User: The target is an archaeal Lrp/AsnC family transcriptional regulator.

Target sequence: MAFEDLTEFETRLFEWIRQSDFEEVPWKAARAAKAFKVSVEEVNEALAALTSKIPHNIYVHYEDGAIRISAER

Starting nanobody, numbered sequentially along the chain: QWQLVESGGGLVQAGGSLRLSCTASGFTFSTAGMGWYRQTAGNEREWVAFIDTWDIAEYADSVEGRFTISRDNAKNTVYLQMNSLKPEDTAVYYCAAKEIDYRTDGPSKYWGQGTPVTVSS

This is the structural model for those sequences.
């Protein structure tokens, strides 16, 4: 169901988040945009799509004034 | 049993370069995200760089444009090429691995013992 609905970029962003340390490193969409060579708007749209399509596999919380994100299958 | 072994640290003059290596064993390297951290005395460990299993790399702002992380899955090795070194880069550098299939109460990351880097002015 939900994972099947991911675009190629959404799948890549999900796996990148899962492998990265965004529980301890503050999330910045600009870093992902630079890493994937896409716009910040594309990153934000993909993250929104992940939270909509696979809401039980993305964890977002706020700590020390910053957004922290982790992902799991 | 897993192991991460760093090498390549040392003393270098400001403006110089070093290449750190970290060789892994005891876990599936090709499915693990790899990273570098550094620590100075009296401070928290600071993230430096990550590289995922598709070679997508990310850097801390303080090293962007000067450091390059890369990986060689055939050799189970991650590298950190450090160029244009500054005295502020002086630290013990740690290799880290994150197993992508784990969300556990135990360690989700594996750490090396560290390799010291000193950049003289």
């Amino acid at each position: 169901m939900a994972f099947e609905d991911l675009t190629e970029f959404e799948t890549r962003l999900f796996e990148w988040i899962r492998q990265s340390d965004f529980e301890e490193v503050p999330w910045k969409a600009a870093r992902a945009a630079k890493a994937f060579k896409v716009s910040v708007e594309e990153v934000n749209e993909a993250l929104a799509a992940l939270t909509s399509k696979i809401p039980h596999n993305i964890y977002v919380h706020y700590e020390d004034g910053a957004i922290r994100i982790s992902a799991e299958r | 049993q897993w192991q991460l072994v760093e090498s390549g640290g040392g003393l270098v003059q400001a403006g110089g370069s070093l290449r750190l290596s970290c060789t892994a064993s005891g876990f599936t390297f090709s499915t693990a995200g790899m990273g570098w951290y550094r620590q100075t005395a009296g401070n928290e460990r600071e993230w430096v760089a990550f590289i995922d299993t598709w070679d997508i790399a990310e850097y801390a702002d303080s090293v962007e444009g000067r450091f390059t992380i890369s990986r060689d899955n055939a050799k189970n090795t991650v590298y950190l090429q450090m160029n244009s070194l500054k005295p502020e880069d002086t630290a013990v550098y740690y290799c880290a691995a994150k197993e992508i299939d784990y969300r556990t109460d135990g360690p989700s990351k594996y750490w090396g013992q560290g390799t010291p880097v000193t950049v003289s002015s």

All structures and binding effects here, however plausible, are computed rather than measured.

Is predicted binding preserved, improved, or reduced following the binder swaps G33L/I56L?

Expert: Reduced, so the start remains the working design. Originally, G33 grazes target Q19, and I56 rests against target W16, A35 and F36. The mutant cannot be placed reliably on the target, so contacts cannot tell us which leucine is responsible.

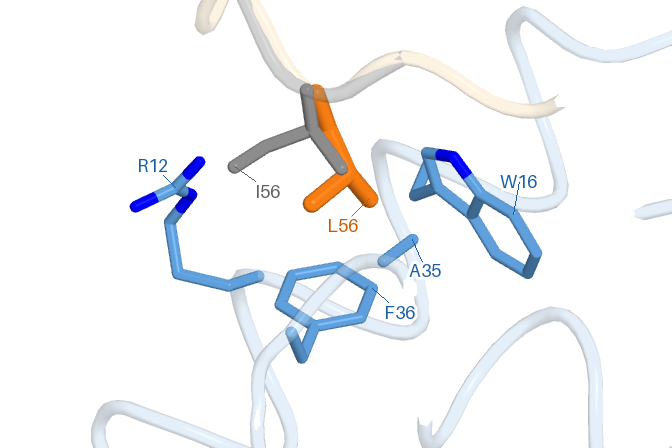
I56L overlaid on the earlier pose, with the old side chain gray, the new one orange, and target R12, W16, A35 and F36 blue. Each close-up shows one of several predicted models, with close polar atoms joined by dashes; the text follows the consensus of the predictions, so the two can differ.

User: Is the D52F mutant predicted to bind worse than the working design?

Expert: Yes, worse. Binder D52 lies against target W16. A phenylalanine might seem a natural partner for tryptophan, but the mutant has no dependable bound arrangement. The ring may be too bulky, or the lost charge may matter.

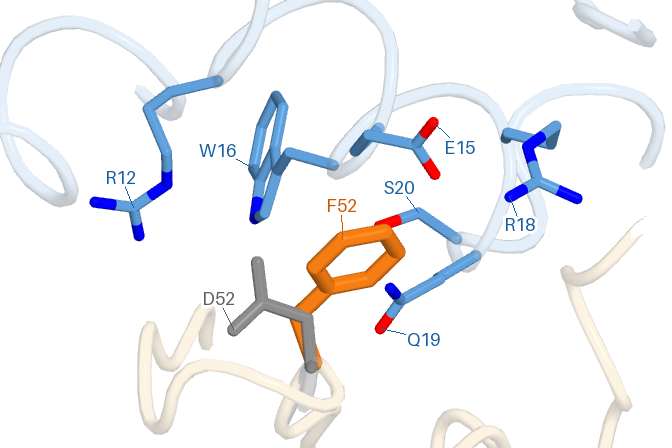
D52F overlaid on the earlier pose, near target R12, E15, W16 and Q19.

User: Is D52K/I100L expected to strengthen binding?

Expert: No, it probably weakens it. One swap reverses the charge beside target W16, and the other reshapes a side chain that leans on target R18 and Q19. The new contacts are uncertain, and the two effects cannot be separated.

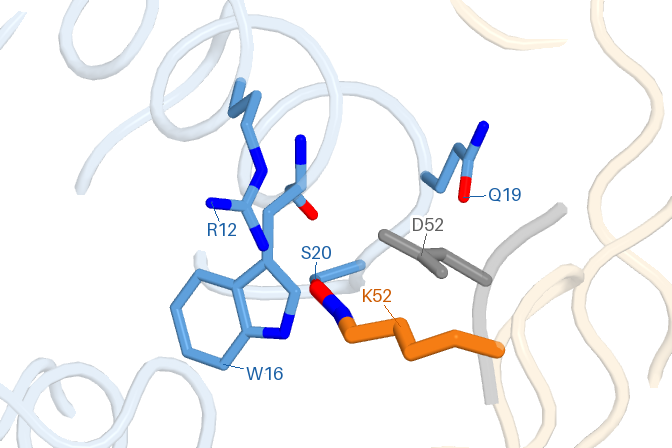
D52K with target R12, W16, Q19 and S20.

User: Does D52L/R103K preserve, improve, or reduce modelled binding?

Expert: It reduces it, and the mutant's placement is unclear. Binder R103 has no lasting target contact, and lysine keeps its charge. Suspicion therefore falls on the hydrophobic replacement for D52 beside target W16, although that swap is not tested alone.

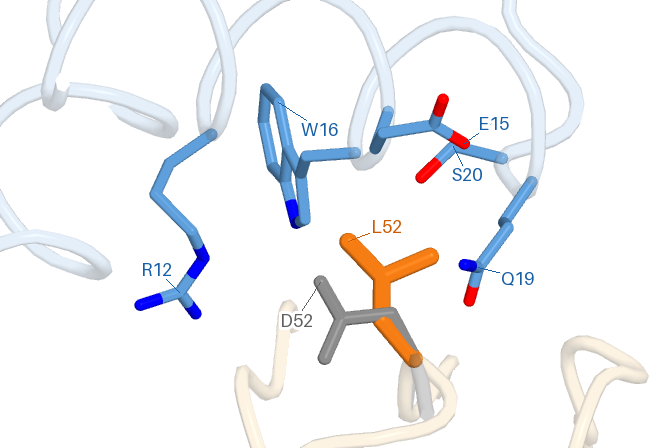
D52L overlaid on the earlier pose, near target R12, W16 and Q19.

User: Is T53S expected to bind worse than the working design?

Expert: No, better, and it becomes the working design. Serine keeps both the backbone and side-chain hydrogen bonds to target Q19 while giving up threonine's packing there. Binder F50 also gains contact with target W16. The hydroxyl appears to be the useful part, and removing the methyl may let CDR2 settle more comfortably.

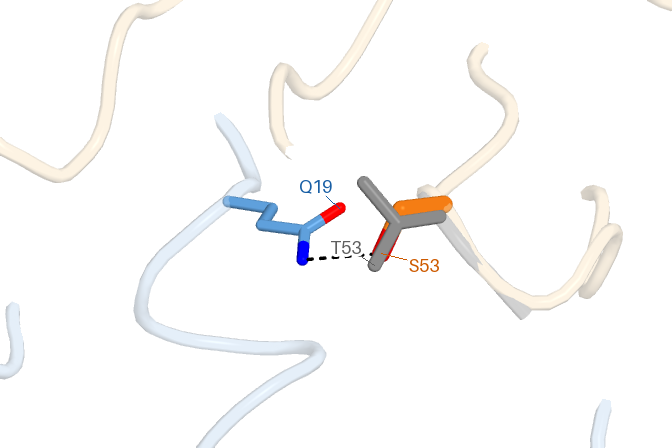
T53S beside target Q19.

User: Is E58V/P107S predicted to tighten binding?

Expert: Yes, likely by a large margin, and both swaps carry forward. Binder E58 touches target W16 and F22 and forms a salt bridge with target R31. Valine instead nestles against W16 and R31, while binder D61 takes up a salt bridge to that arginine. Binder I56 and T31 gain backbone hydrogen bonds to target W16 and Q19, respectively.

A compact hydrophobic group plausibly suits the tryptophan ring and the arginine's aliphatic stem. Binder position 107 has no stable contact before or after, but could contribute through CDR3 shape.

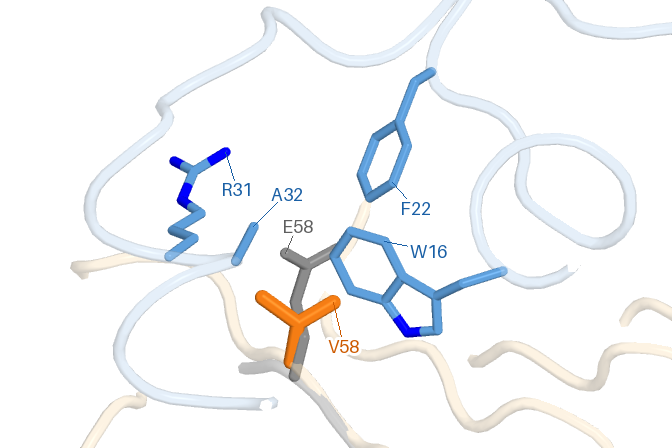
E58V among target W16, F22, R31 and A32.

User: Is computed binding preserved, improved, or reduced with F50N/D105R?

Expert: Greatly reduced. Binder F50 covers target W16, Q19 and S20, whereas asparagine only skims S20, D21 and V25. D105R loses a salt bridge to target R18, though it adds a hydrogen bond to the backbone of target R73. Both the missing aromatic surface and the charge reversal could be costly.

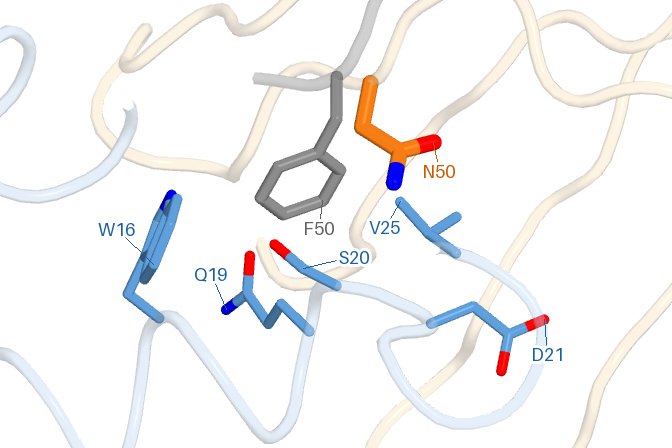
F50N with target W16, Q19, S20, D21 and V25.

User: Is G33N/I100T a worse binder than the working design in the predictions?

Expert: Yes, far worse. Binder G33 sits at the edge of target Q19, and I100 lies along target R18. No trustworthy complex emerges for the mutant, so crowding by asparagine and poorer packing by threonine remain guesses.

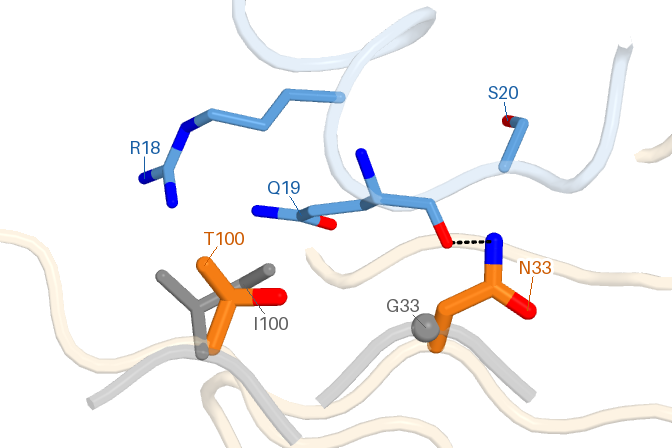
G33N/I100T near target R18, Q19 and S20.

User: Is Y102F expected to strengthen binding?

Expert: No, it probably weakens it. Binder Y102 hydrogen-bonds to target E15, while phenylalanine finds no consistent partner. Binder F50 also loses contact with target W16. Since the swap removes only a hydroxyl, that group seems to help tether CDR3 to the target helix.

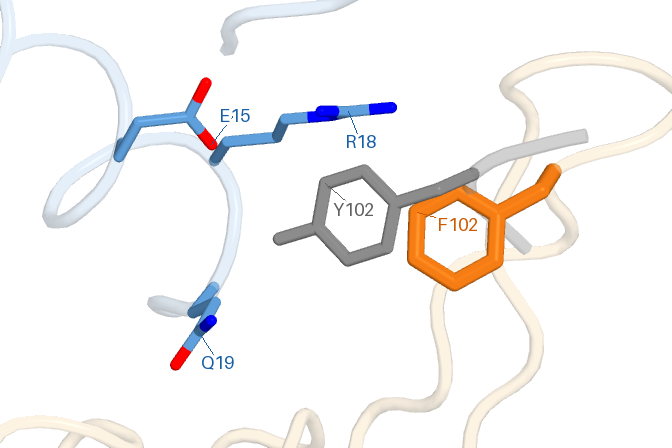
Y102F with target E15, R18 and Q19.

User: Does F50L/I56E preserve, improve, or reduce predicted binding?

Expert: It reduces it. Leucine keeps target S20 but loses W16 and Q19. Glutamate keeps target A35 but gives up isoleucine's contacts with W16 and F36, including the backbone hydrogen bond to W16. A carboxylate is probably a poor match for that hydrophobic patch, though the loss of the F50 ring may count too.

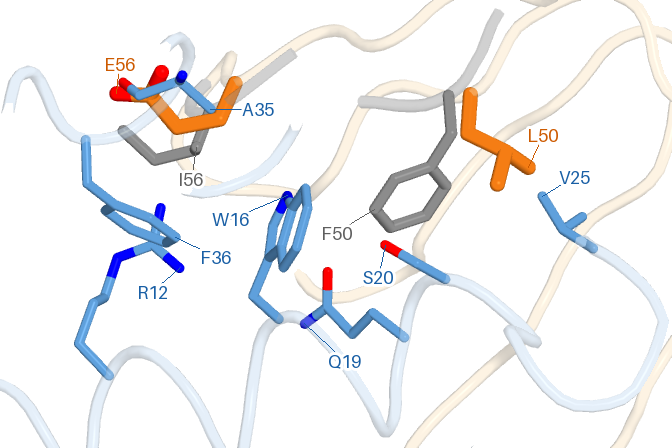
F50L/I56E with target W16, Q19, S20, A35 and F36.

User: Is G33L alone expected to bind worse than the working design?

Expert: Yes, much worse. Where glycine just brushes target Q19, leucine presses against S20 and D21. Binder F50 shifts from target W16 and Q19 toward D21 and V25, and binder Y37 loses its hydrogen bond to D21. The added bulk appears to make contacts at the expense of its neighbours' fit.

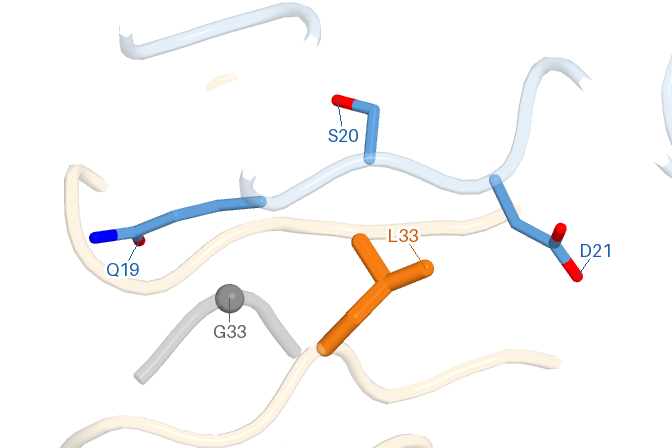
G33L beside target Q19, S20 and D21.

User: Is D52E/I100F predicted to strengthen binding?

Expert: No, it is expected to weaken it greatly. In the working design, D52 forms a salt bridge with target R12 as well as touching W16. Glutamate meets target W16 and Q19 but loses the bridge, suggesting that length matters alongside charge. I100F meanwhile trades target R18 for R73, so either swap could contribute.

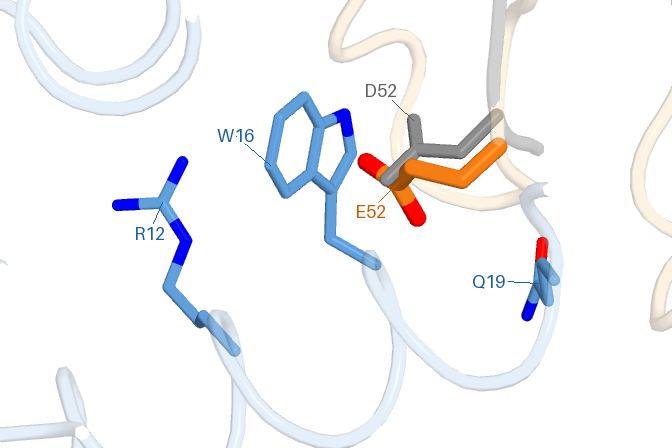
D52E with target R12, W16 and Q19.

User: Is modelled binding preserved, improved, or reduced following F50L/V58L?

Expert: Reduced. Binder L50 only grazes target S20 and D21, losing the ring's contacts with W16 and Q19. Binder L58 keeps target W16 but exchanges R31 for F22, and the backbone hydrogen bond from binder I56 to W16 disappears. Both positions stay hydrophobic, so shape seems to matter at one or both.

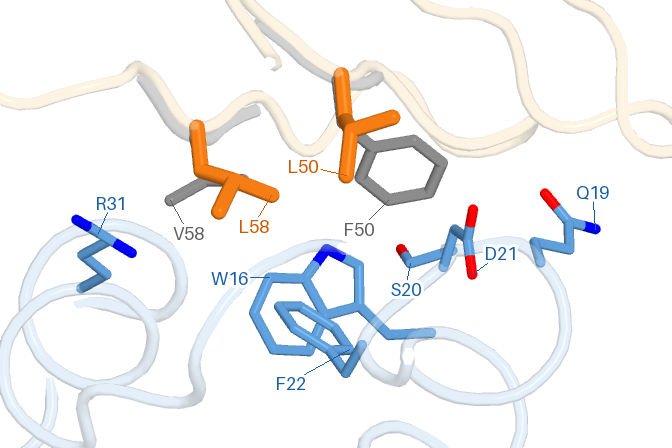
F50L/V58L among target W16, Q19, S20, D21, F22 and R31.

User: Is T31N/Y59S predicted to bind worse than the working design?

Expert: No, better, and both swaps are kept. T31N exchanges a backbone hydrogen bond to target Q19 for a glancing contact, while binder position 59 hardly reaches target R31 as either tyrosine or serine. The contacts do not explain the gain.

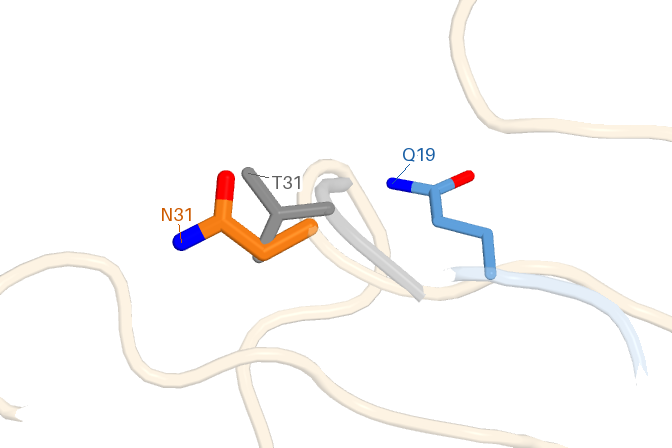
T31N beside target Q19.

User: Is G33Y/A57W expected to strengthen binding?

Expert: No, it probably weakens it sharply. Binder G33 now makes a backbone hydrogen bond to target Q19, and A57 lightly touches target A35. The mutant cannot be positioned with confidence. Crowding at 33 would fit the other mutants there, but the tryptophan may also interfere.

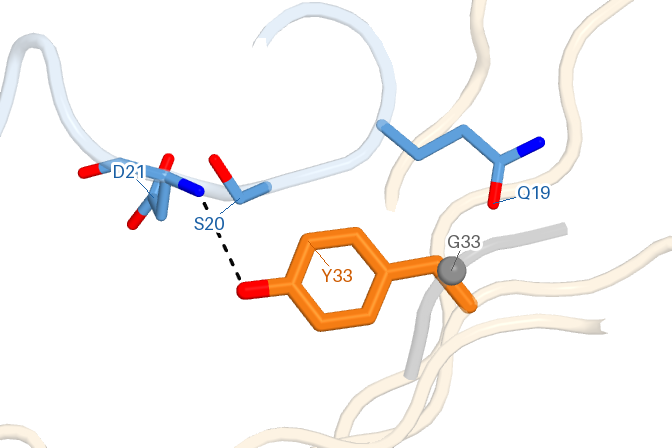
G33Y near target Q19, S20 and D21.

User: Does K98W preserve, improve, or reduce computed binding?

Expert: It reduces it greatly. Binder K98 runs alongside target Q19 and hydrogen-bonds to the backbone of target R18. Tryptophan lies against target D21 instead, and binder Y102 loses its hydrogen bonds to target E15 and Q19. A rigid ring apparently cannot replace a flexible chain that delivers an amine to the backbone.

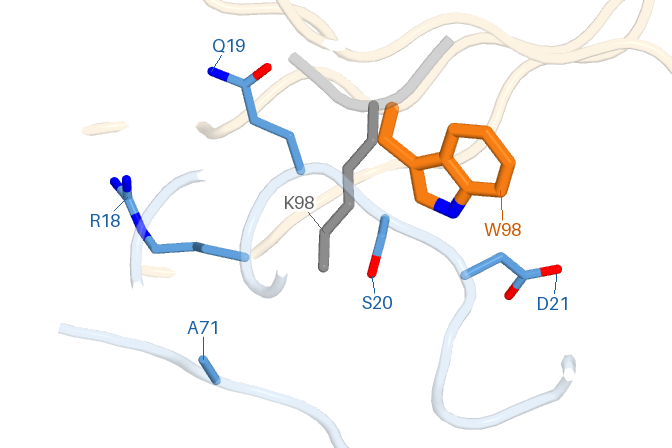
K98W with target R18, Q19, S20, D21 and A71.

User: Is D52S/V58K expected to bind worse than the working design?

Expert: Yes, worse. Serine loses the salt bridge to target R12 and scarcely reaches W16. Lysine retains valine's contacts with target W16 and R31 and adds a hydrogen bond to S20. The lost bridge may outweigh that addition, or a positive charge near target R31 may carry its own cost.

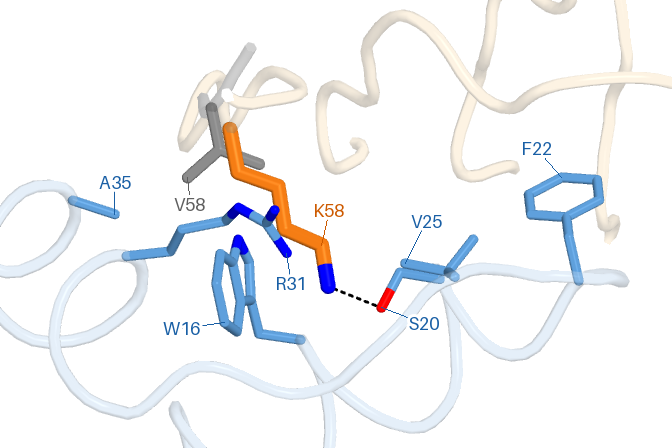
V58K among target W16, S20, F22 and R31.

User: Is A32R/D52N predicted to improve binding?

Expert: No, modelled binding is far weaker. Binder position 32 stays on the fringe of target Q19. Asparagine touches target W16 and Q19 but cannot form the salt bridge to R12, and binder F50 slips away from W16 and Q19. This suggests that aspartate's charge matters as well as its size, although the added arginine may share the blame.

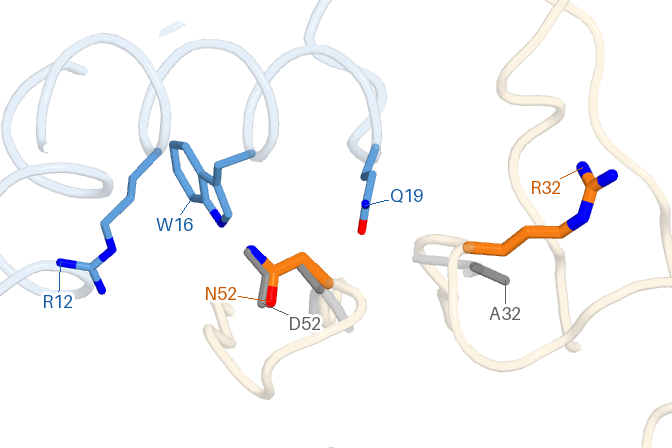
A32R/D52N with target R12, W16 and Q19.

User: Which design ranks best overall, and what does this target want from a binder?

Expert: The best carries T31N/T53S/E58V/Y59S/P107S. It is predicted to bind far better than the start, with a confidently modelled interface.

Its sequence: QWQLVESGGGLVQAGGSLRLSCTASGFTFSNAGMGWYRQTAGNEREWVAFIDSWDIAVSADSVEGRFTISRDNAKNTVYLQMNSLKPEDTAVYYCAAKEIDYRTDGSSKYWGQGTPVTVSS

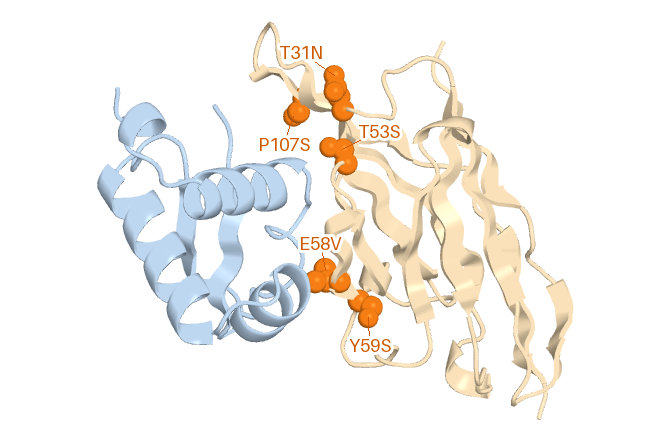
The final complex, with the target pale blue, the binder pale orange, and side chains that differ from the start as orange spheres.

The predictions favor close hydrophobic packing around target W16: an aromatic F50, I56 extending to target A35 and F36, and a compact V58 beside target R31. Around target Q19, they favor small residues and hydrogen bonds, from the backbone of binder G33 and from S53. Binder Y102 offers its hydroxyl to target E15, and K98 reaches the backbone of target R18.

Salt bridges complete the modelled interface: binder D52 with target R12, D61 with K28 and R31, E64 with K34, D105 with R18, and K109 with D21.

Single swaps argue against bulk at binder position 33, an aromatic ring at 52 or 98, and removing the hydroxyl at 102. Paired swaps suggest, less directly, avoiding other replacements for D52, a smaller side chain at 50, and a negative charge at 56.